# Fitting a minibinder to an OmpA family protein

The surface covered by the binder was made mostly of loops, with parts of helices alongside, and it mixed charged, polar and nonpolar side chains. It belonged to a bacterial OmpA family protein, and the binder was a helical minibinder of 90 residues. No affinity experiment supports what follows: the structures and outcomes are all computed predictions.

Target sequence: MRDSDGDKILDPDDKCVDKPENRNGFEDTDGCPDELPAAVTRFTGVIKGIYFDLGKATIKPTSKKTMDGTVKVLKDFPDLRVEIVGHTDNTGSREVNVDLSRRRAESVRDYLVGAGISPERLQTRGAGPDEPIADNTTSKGRAINRRIEYKLLTE

Starting binder sequence: GPRKKFLEKLKDLFKKLVGKINAEMVEKAEIIAEKAEEAEDAKDFINLLDNTEEANELFDYVYGKNKNITSDELEKMIKDLFKEFLKELQ

Structure prediction before any mutation:
Amino acid sequence: MRDSDGDKILDPDDKCVDKPENRNGFEDTDGCPDELPAAVTRFTGVIKGIYFDLGKATIKPTSKKTMDGTVKVLKDFPDLRVEIVGHTDNTGSREVNVDLSRRRAESVRDYLVGAGISPERLQTRGAGPDEPIADNTTSKGRAINRRIEYKLLTE
Amino acid sequence: GPRKKFLEKLKDLFKKLVGKINAEMVEKAEIIAEKAEEAEDAKDFINLLDNTEEANELFDYVYGKNKNITSDELEKMIKDLFKEFLKELQ
């Protein structure tokens, strides 16, 4: 069993080492992921700077800087797999919002595939209005809810 | 009232962009005019229209018929009309 407690003798091929079970009598699975680089941690979550054409899922050219940044991270870390999630505010019908957010997430995926990212690394979802992070009763909160998120896929 | 005036300006805008509008487009413009009363400001209005099927269908038609208009230009034109609408509510 590997020892991750510090500077003791370590197996050089540690995969996921620390186990609470080893110290307190309860065995956890050892499926913990390795620690992620800070650049990857900052990459995930709400992505600012992706804009869409009015009434469409087409990505506006002003989004290029943000999209190129995404491409760079995904190329710098070729093992990353991500889910791209589109979100709306709660105005309009849920059916329209789920479809719009899905199509917009798919447009982001298509941009990344066109830039050379393997499609197998990318999943898409349209959450519509179902996962708010701000107050939908205010204009500012609705603007925050209208977003694209990158979530890391484990497994 | 202010909604009726806004609707007439929307119809005039779309006629300018595509030449003629039919009854189906008028019905969609009416829905857009109804949505204006739900929005707090112009940016909120644009995003509300993103969530409105009839508005998206009308925009798709405009883009198909007028290859010279950009989405930024259409958005600005609609925002400007909405700002006039807000002033008339005061």
């Amino acid at each position: 069993m590997r020892d991750s407690d510090g500077d003791k003798i370590l197996d050089p091929d540690d995969k996921c080492v620390d186990k609470p079970e080893n110290r307190n009598g309860f065995e956890d699975t050892d499926g913990c992921p390795d620690e992620l680089p800070a650049a990857v941690t900052r990459f995930t979550g709400v992505i600012k700077g992706i804009y869409f054409d009015l009434g469409k899922a087409t990505i506006k050219p002003t989004s290029k800087k943000t999209m190129d940044g995404t491409v760079k991270v995904l190329k710098d870390f070729p093992d990353l797999r991500v889910e791209i999630v589109g979100h709306t505010d709660n105005t309009g019908s849920r059916e329209v919002n789920v479809d719009l957010s899905r199509r917009r997430a798919e447009s982001v995926r298509d941009y990344l595939v066109g830039a050379g990212i393997s499609p197998e690394r990318l999943q898409t979802r349209g959450a519509g209005p179902d996962e708010p992070i701000a107050d939908n009763t205010t204009s500012k909160g609705r603007a925050i809810n209208r977003r694209i998120e990158y979530k890391l896929l484990t497994e | 009232g202010p909604r009726k005036k806004f609707l007439e300006k929307l119809k005039d805008l779309f006629k300018k962009l595509v030449g003629k509008i039919n009854a189906e487009m008028v019905e969609k413009a009416e829905i857009i005019a109804e949505k204006a009363e739900e929005a707090e400001d112009a940016k909120d209005f644009i995003n509300l229209l993103d969530n409105t099927e009839e508005a998206n269908e009308l925009f798709d038609y405009v883009y198909g018929k007028n290859k010279n208009i950009t989405s930024d230009e259409l958005e600005k034109m609609i925002k400007d009309l909405f700002k006039e609408f807000l002033k008339e509510l005061q």

Each step edited the working design, meaning the best design so far, and was judged against it.

## Binder helix 3 and the target's threonines

The first step put glutamine in place of Asn51, in binder helix 3. The starting design had no reliably modelled position on the target, so the asparagine's partners were unknown. Carrying this edit, the binder was predicted to attach more firmly. Gln51 lay against target Thr88 and Asn97 and hydrogen-bonded to target Asp89 and to both the side chain and backbone of Thr91. Its extra methylene probably let the amide reach comfortably into this polar patch. The edit was kept.

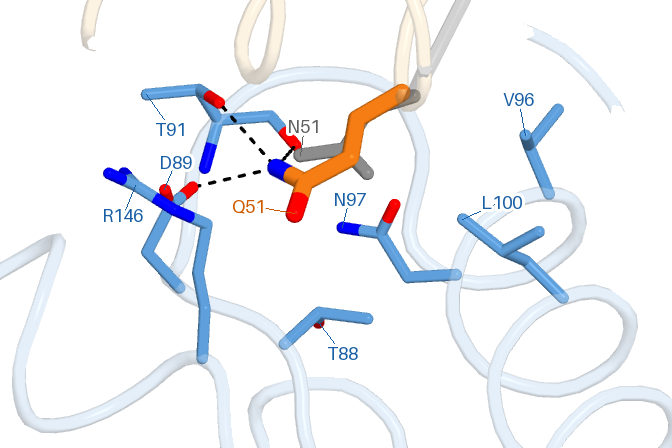
Glutamine (orange) in place of Asn51 (gray), with target residues in blue, including Thr88, Asp89, Thr91 and Asn97. Dashes in these pictures mark polar contacts in a single prediction; the discussion ignores those that don't recur across predictions.

Next came methionine in place of binder Leu48, which rested on target Thr91. For this variant, predicted binding improved. Met48 touched the same threonine, and binder Glu40 gained a hydrogen bond to target Ser139. A flexible, unbranched side chain may have settled better against the loop. Met48 joined the working design.

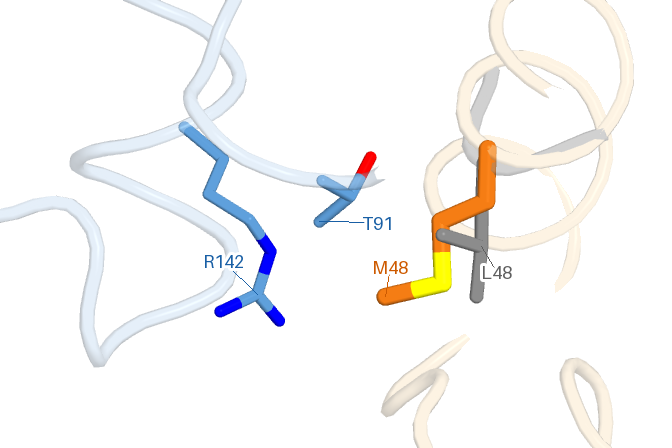
Methionine in place of Leu48, with target Thr91 and Arg142.

## Charged patches on the target

In binder helix 5, aspartate went in place of Ser71, which touched and hydrogen-bonded to target Asp53. The edit appeared highly detrimental to predicted binding. The binder could no longer be placed with confidence, plausibly because a hydrogen-bond donor had become a negative charge facing another. Serine stayed.

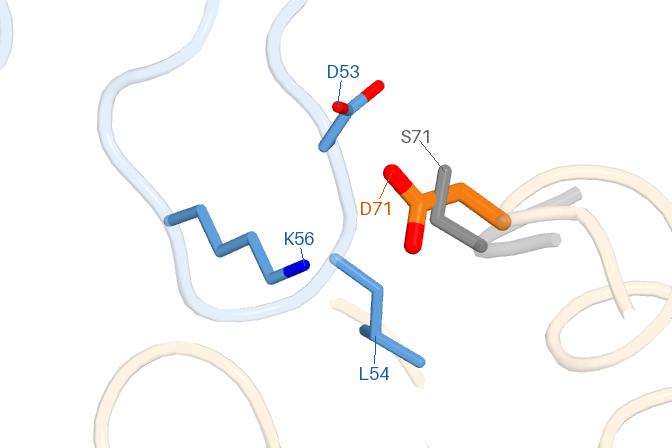
Aspartate in place of Ser71, with target Asp53, Leu54 and Lys56.

The following step put aspartate in place of Glu40, in a binder loop, and glutamine in place of Asp50, in helix 3. Glu40 had hydrogen-bonded to target Ser139 and formed a salt bridge with target Arg142. Asp50 had bonded to the backbone of target Gly55 and paired with target Arg104. Together the edits were expected to raise affinity. Asp40 kept the salt bridge and still touched Ser139, without the hydrogen bonds. Gln50 hydrogen-bonded to Arg104 and lay against target Leu54, which a longer, neutral side chain might suit. Both were kept, though neither could be credited alone.

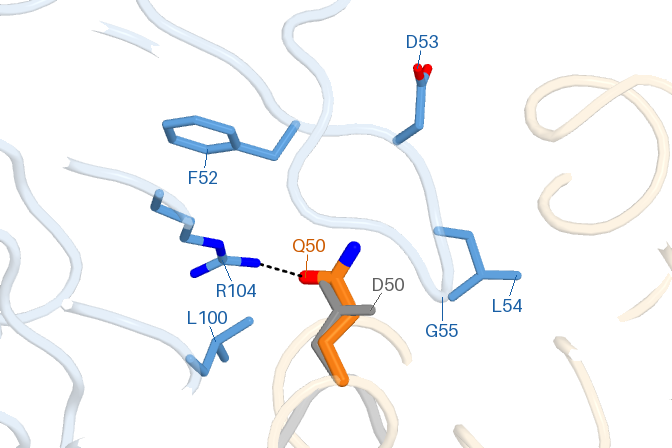
Glutamine in place of Asp50, with target residues including Leu54, Gly55 and Arg104.

Glutamate then went in place of binder Lys43, which only grazed target Arg146. With this edit, the binder was predicted to hold on more firmly. Glu43 also just brushed the arginine, while binder Ile46 gained contact with target Leu54. No salt bridge appeared, so any electrostatic benefit presumably acted at a distance. The edit was carried forward.

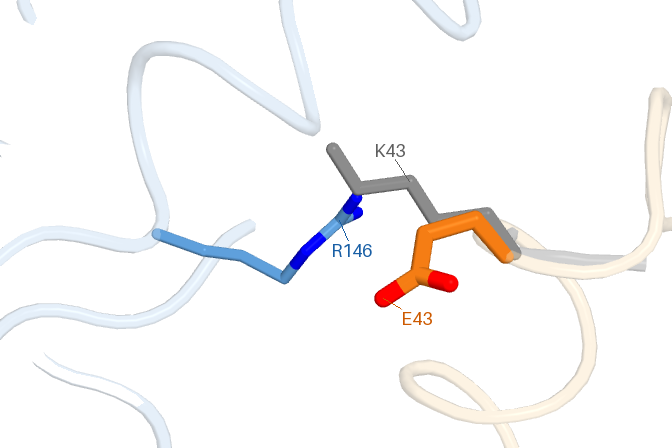
Glutamate in place of Lys43, with target Arg146.

## Around the target's Leu54 loop and beyond

Glutamate was tried in place of Lys4, a residue of binder helix 1 with no lasting target contact. For this variant, modelled binding persisted about unchanged. Glu4 found no partner either, consistent with its distance from the target, and it was not adopted.

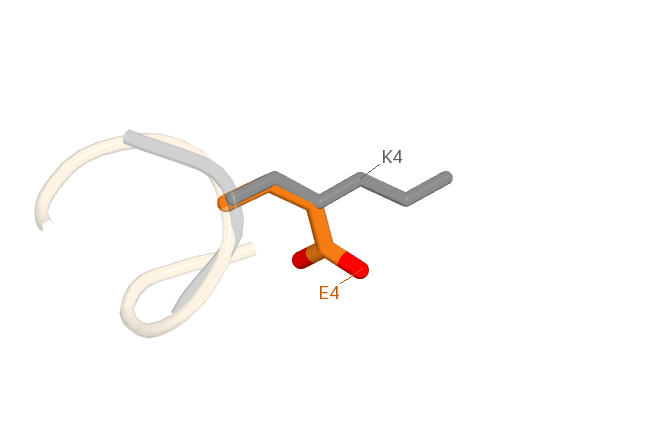
Glutamate in place of Lys4, with no target residue near enough to draw.

Another step combined serine in place of binder Leu49, which had no regular target partner, with aspartate in place of Ser71, the partner of target Asp53. The pair appeared very damaging to predicted binding. Ser49 made no stable contact. Asp71 formed a salt bridge with target Lys56 but sat close to the negative Asp53. Binder Gln50 gained contacts, while binder Phe59, Tyr63 and Glu75 lost contacts with target Leu54 or Gly55. Repulsion probably contributed, as aspartate alone had suggested, and the serine's share was unknown. Both were dropped.

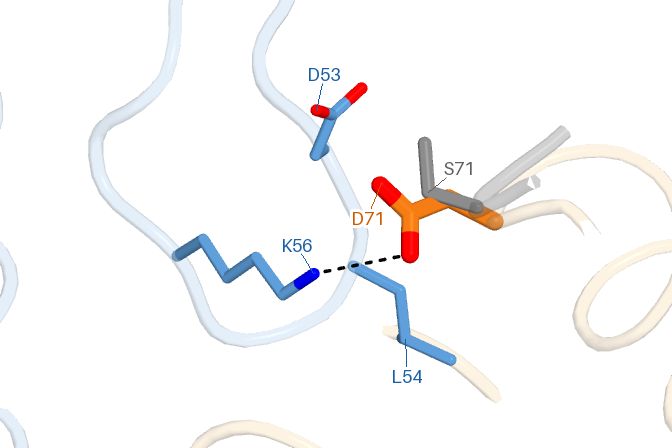
Aspartate in place of Ser71 in the paired edit, with target Asp53, Leu54 and Lys56.

In binder helix 4, arginine went in place of Tyr63, which hydrogen-bonded to the backbone of target Leu54 and leaned on target Lys56. This was expected to lower affinity sharply. Arg63 kept both contacts but brought a positive charge beside the lysine, a likely source of repulsion. Binder Gln50 gained contact with target Gly55 as Phe59 lost it, and binder Ser71 lost its bond to target Asp53. Tyrosine was retained.

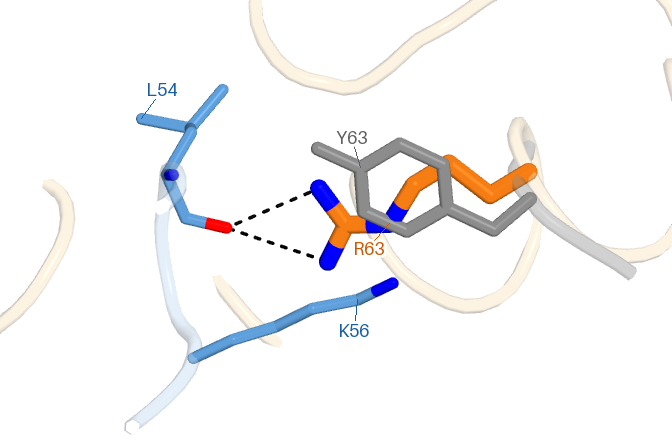
Arginine in place of Tyr63, with target Leu54 and Lys56.

Glutamine came next in place of Asp41, a binder loop residue that skimmed target Ser139. Carrying it, the binder was predicted to attach less firmly. Gln41 pressed against Ser139, while neighbouring Asp40 traded its packing there for a hydrogen bond and lost its salt bridge to target Arg142. Binder Ile46 also left target Leu54. The new contacts seemingly did not repay these losses, and the edit was discarded.

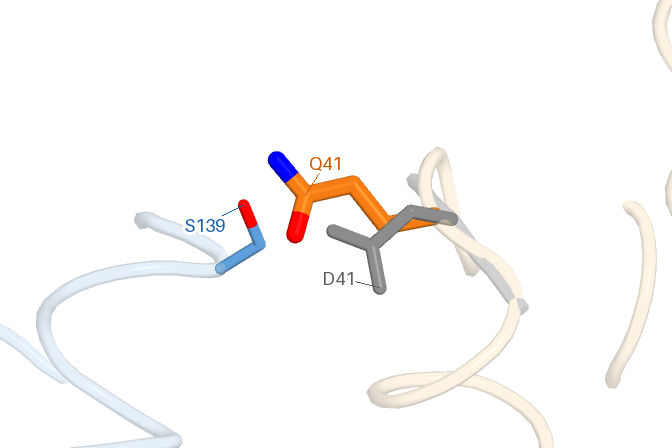
Glutamine in place of Asp41, with target Ser139.

## Binder helix 5 and its surroundings

Isoleucine went in place of binder Leu86, which made no consistent contact with the target. For this variant, computed binding stayed much the same. Ile86 likewise remained out of the interface, probably explaining the indifference. The working design kept leucine.

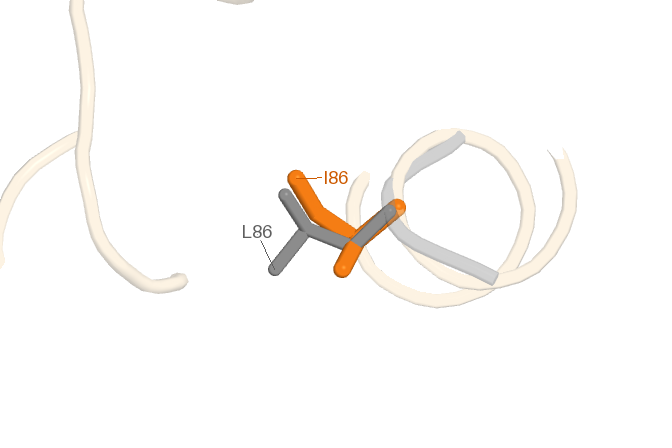
Isoleucine in place of Leu86, with no target residue near enough to draw.

Proline was then put in place of binder Glu75, which lay against target Leu54 and formed a salt bridge with target Lys60. The edit appeared strongly detrimental to modelled binding. Pro75 still touched Leu54, but the salt bridge vanished, as did the contact of binder Phe59 with target Gly55 and the bond from binder Tyr63 to Leu54. Lacking a backbone amide hydrogen, proline may also have distorted the helix. It was rejected.

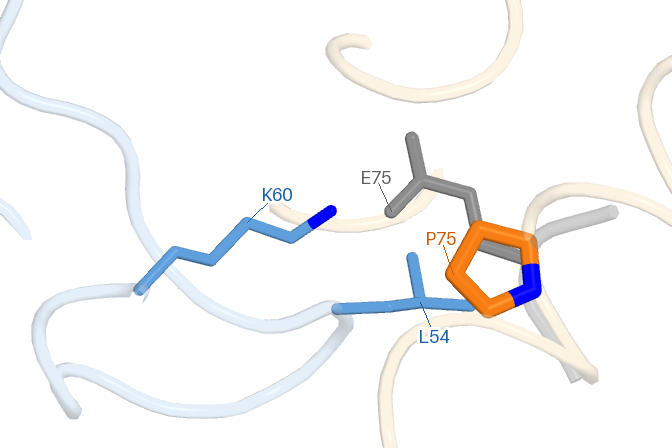
Proline in place of Glu75, with target Leu54 and Lys60.

Aspartate was also tried in place of Glu75, facing the same target leucine and lysine. It was expected to leave affinity essentially intact. Asp75 preserved both the packing and the salt bridge, suggesting that either length of acid would serve. Glutamate remained in the working design.

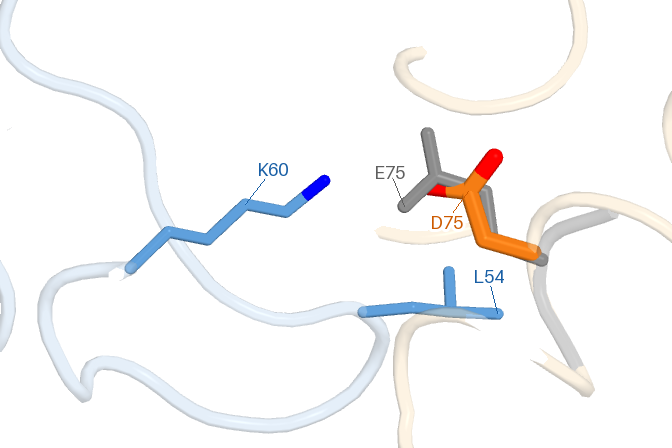
Aspartate in place of Glu75, with target Leu54 and Lys60.

The next step paired lysine in place of Glu38, in binder helix 2 and without a settled target contact, with aspartate in place of Ser71, which bonded to target Asp53. Carrying both, the binder was predicted to attach far less firmly. Lys38 scarcely reached target Arg142. Asp71 again paired with target Lys56 while sitting beside Asp53, and binder Phe59 lost touch with target Gly55. The facing acids were again the likeliest cause, although the lysine's effect was not isolated. Neither edit was kept.

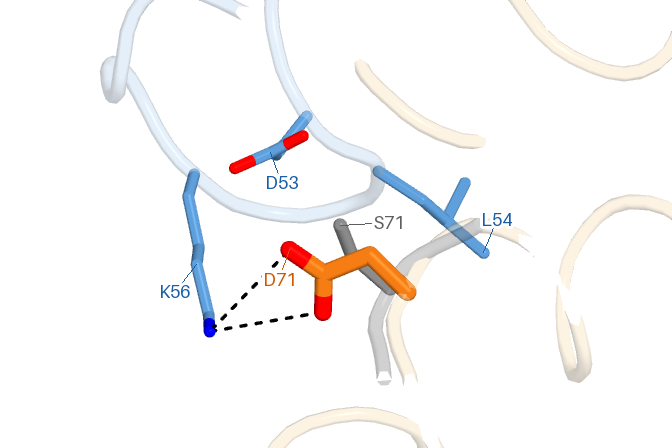
Aspartate in place of Ser71, shown with target Asp53, Leu54 and Lys56.

## Hydrogen bonds to the target's loops

Glutamate went in place of binder Tyr63, the partner of target Lys56 and the Leu54 backbone. For this variant, predicted binding deteriorated greatly. Glu63 made a salt bridge with Lys56 but lost the backbone bond. Binder Ser71 switched its hydrogen bond from target Asp53 to the Leu54 backbone, and binder Phe59 left target Gly55. Since both charges fared badly here, tyrosine's neutral ring and hydroxyl probably mattered more than charge pairing. Tyrosine stayed.

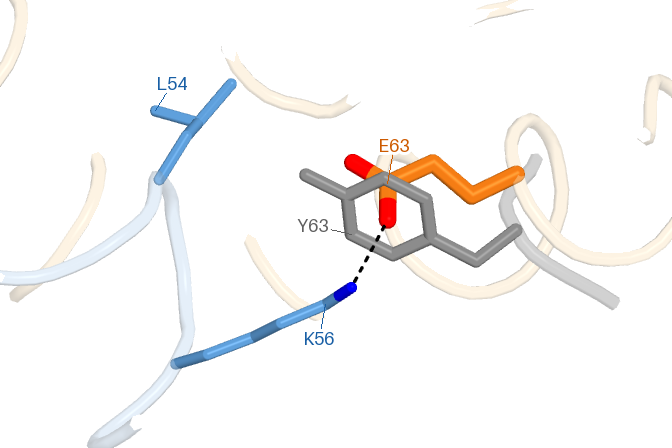
Glutamate in place of Tyr63, with target Leu54 and Lys56.

Asparagine was put back in place of binder Gln51, which engaged target Thr88, Asp89, Thr91 and Asn97. The reversal appeared severely detrimental to computed binding. Asn51 hydrogen-bonded to Asp89, Thr91 and Asn97, but no longer lay against Thr88. Shorter reach may have mattered, though the contacts did not fully explain so large a drop. Glutamine was retained.

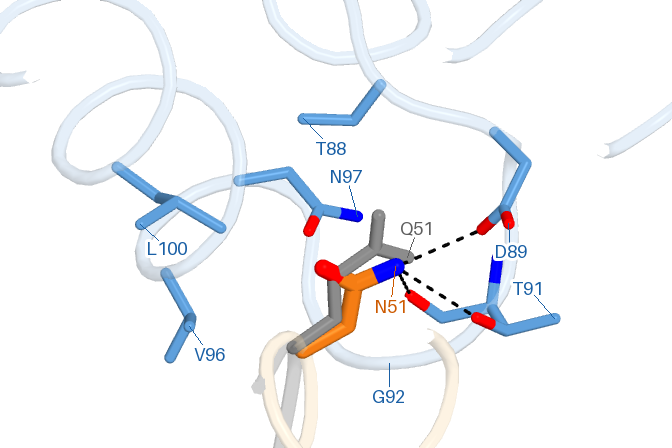
Asparagine in place of Gln51, with target residues including Thr88, Asp89, Thr91 and Asn97.

## The whole interface

The best design carried Asp40, Glu43, Met48, Gln50 and Gln51. It was predicted to bind far better than the starting design, with a confidently modelled interface.

Final binder sequence: GPRKKFLEKLKDLFKKLVGKINAEMVEKAEIIAEKAEEADDAEDFINMLQQTEEANELFDYVYGKNKNITSDELEKMIKDLFKEFLKELQ

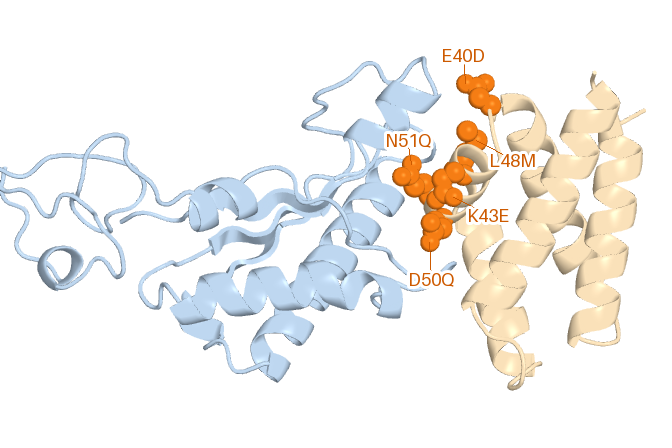
The final complex, with the target pale blue, the binder pale orange and the side chains changed from the start as orange spheres.

The predictions favored glutamine at binder position 51, reaching into the polar patch around target Thr91, with methionine at 48 beside it. They also favored acids toward target Arg142 and Arg146: binder Asp40 and Asp44 made salt bridges, with Glu43 nearby, and aspartate was preferred to glutamine at 41.

Target Leu54 was surrounded by binder Ile46, Phe59 and Leu74, nonpolar residues never edited here, together with Gln50. Around that loop, the predictions favored tyrosine at binder position 63, a small neutral hydrogen-bonding serine at 71, and either acid at 75 to meet target Lys60. They disfavored arginine or glutamate at 63, aspartate at 71, proline at 75 and the shorter amide at 51, even where such an edit brought a new salt bridge or hydrogen bond.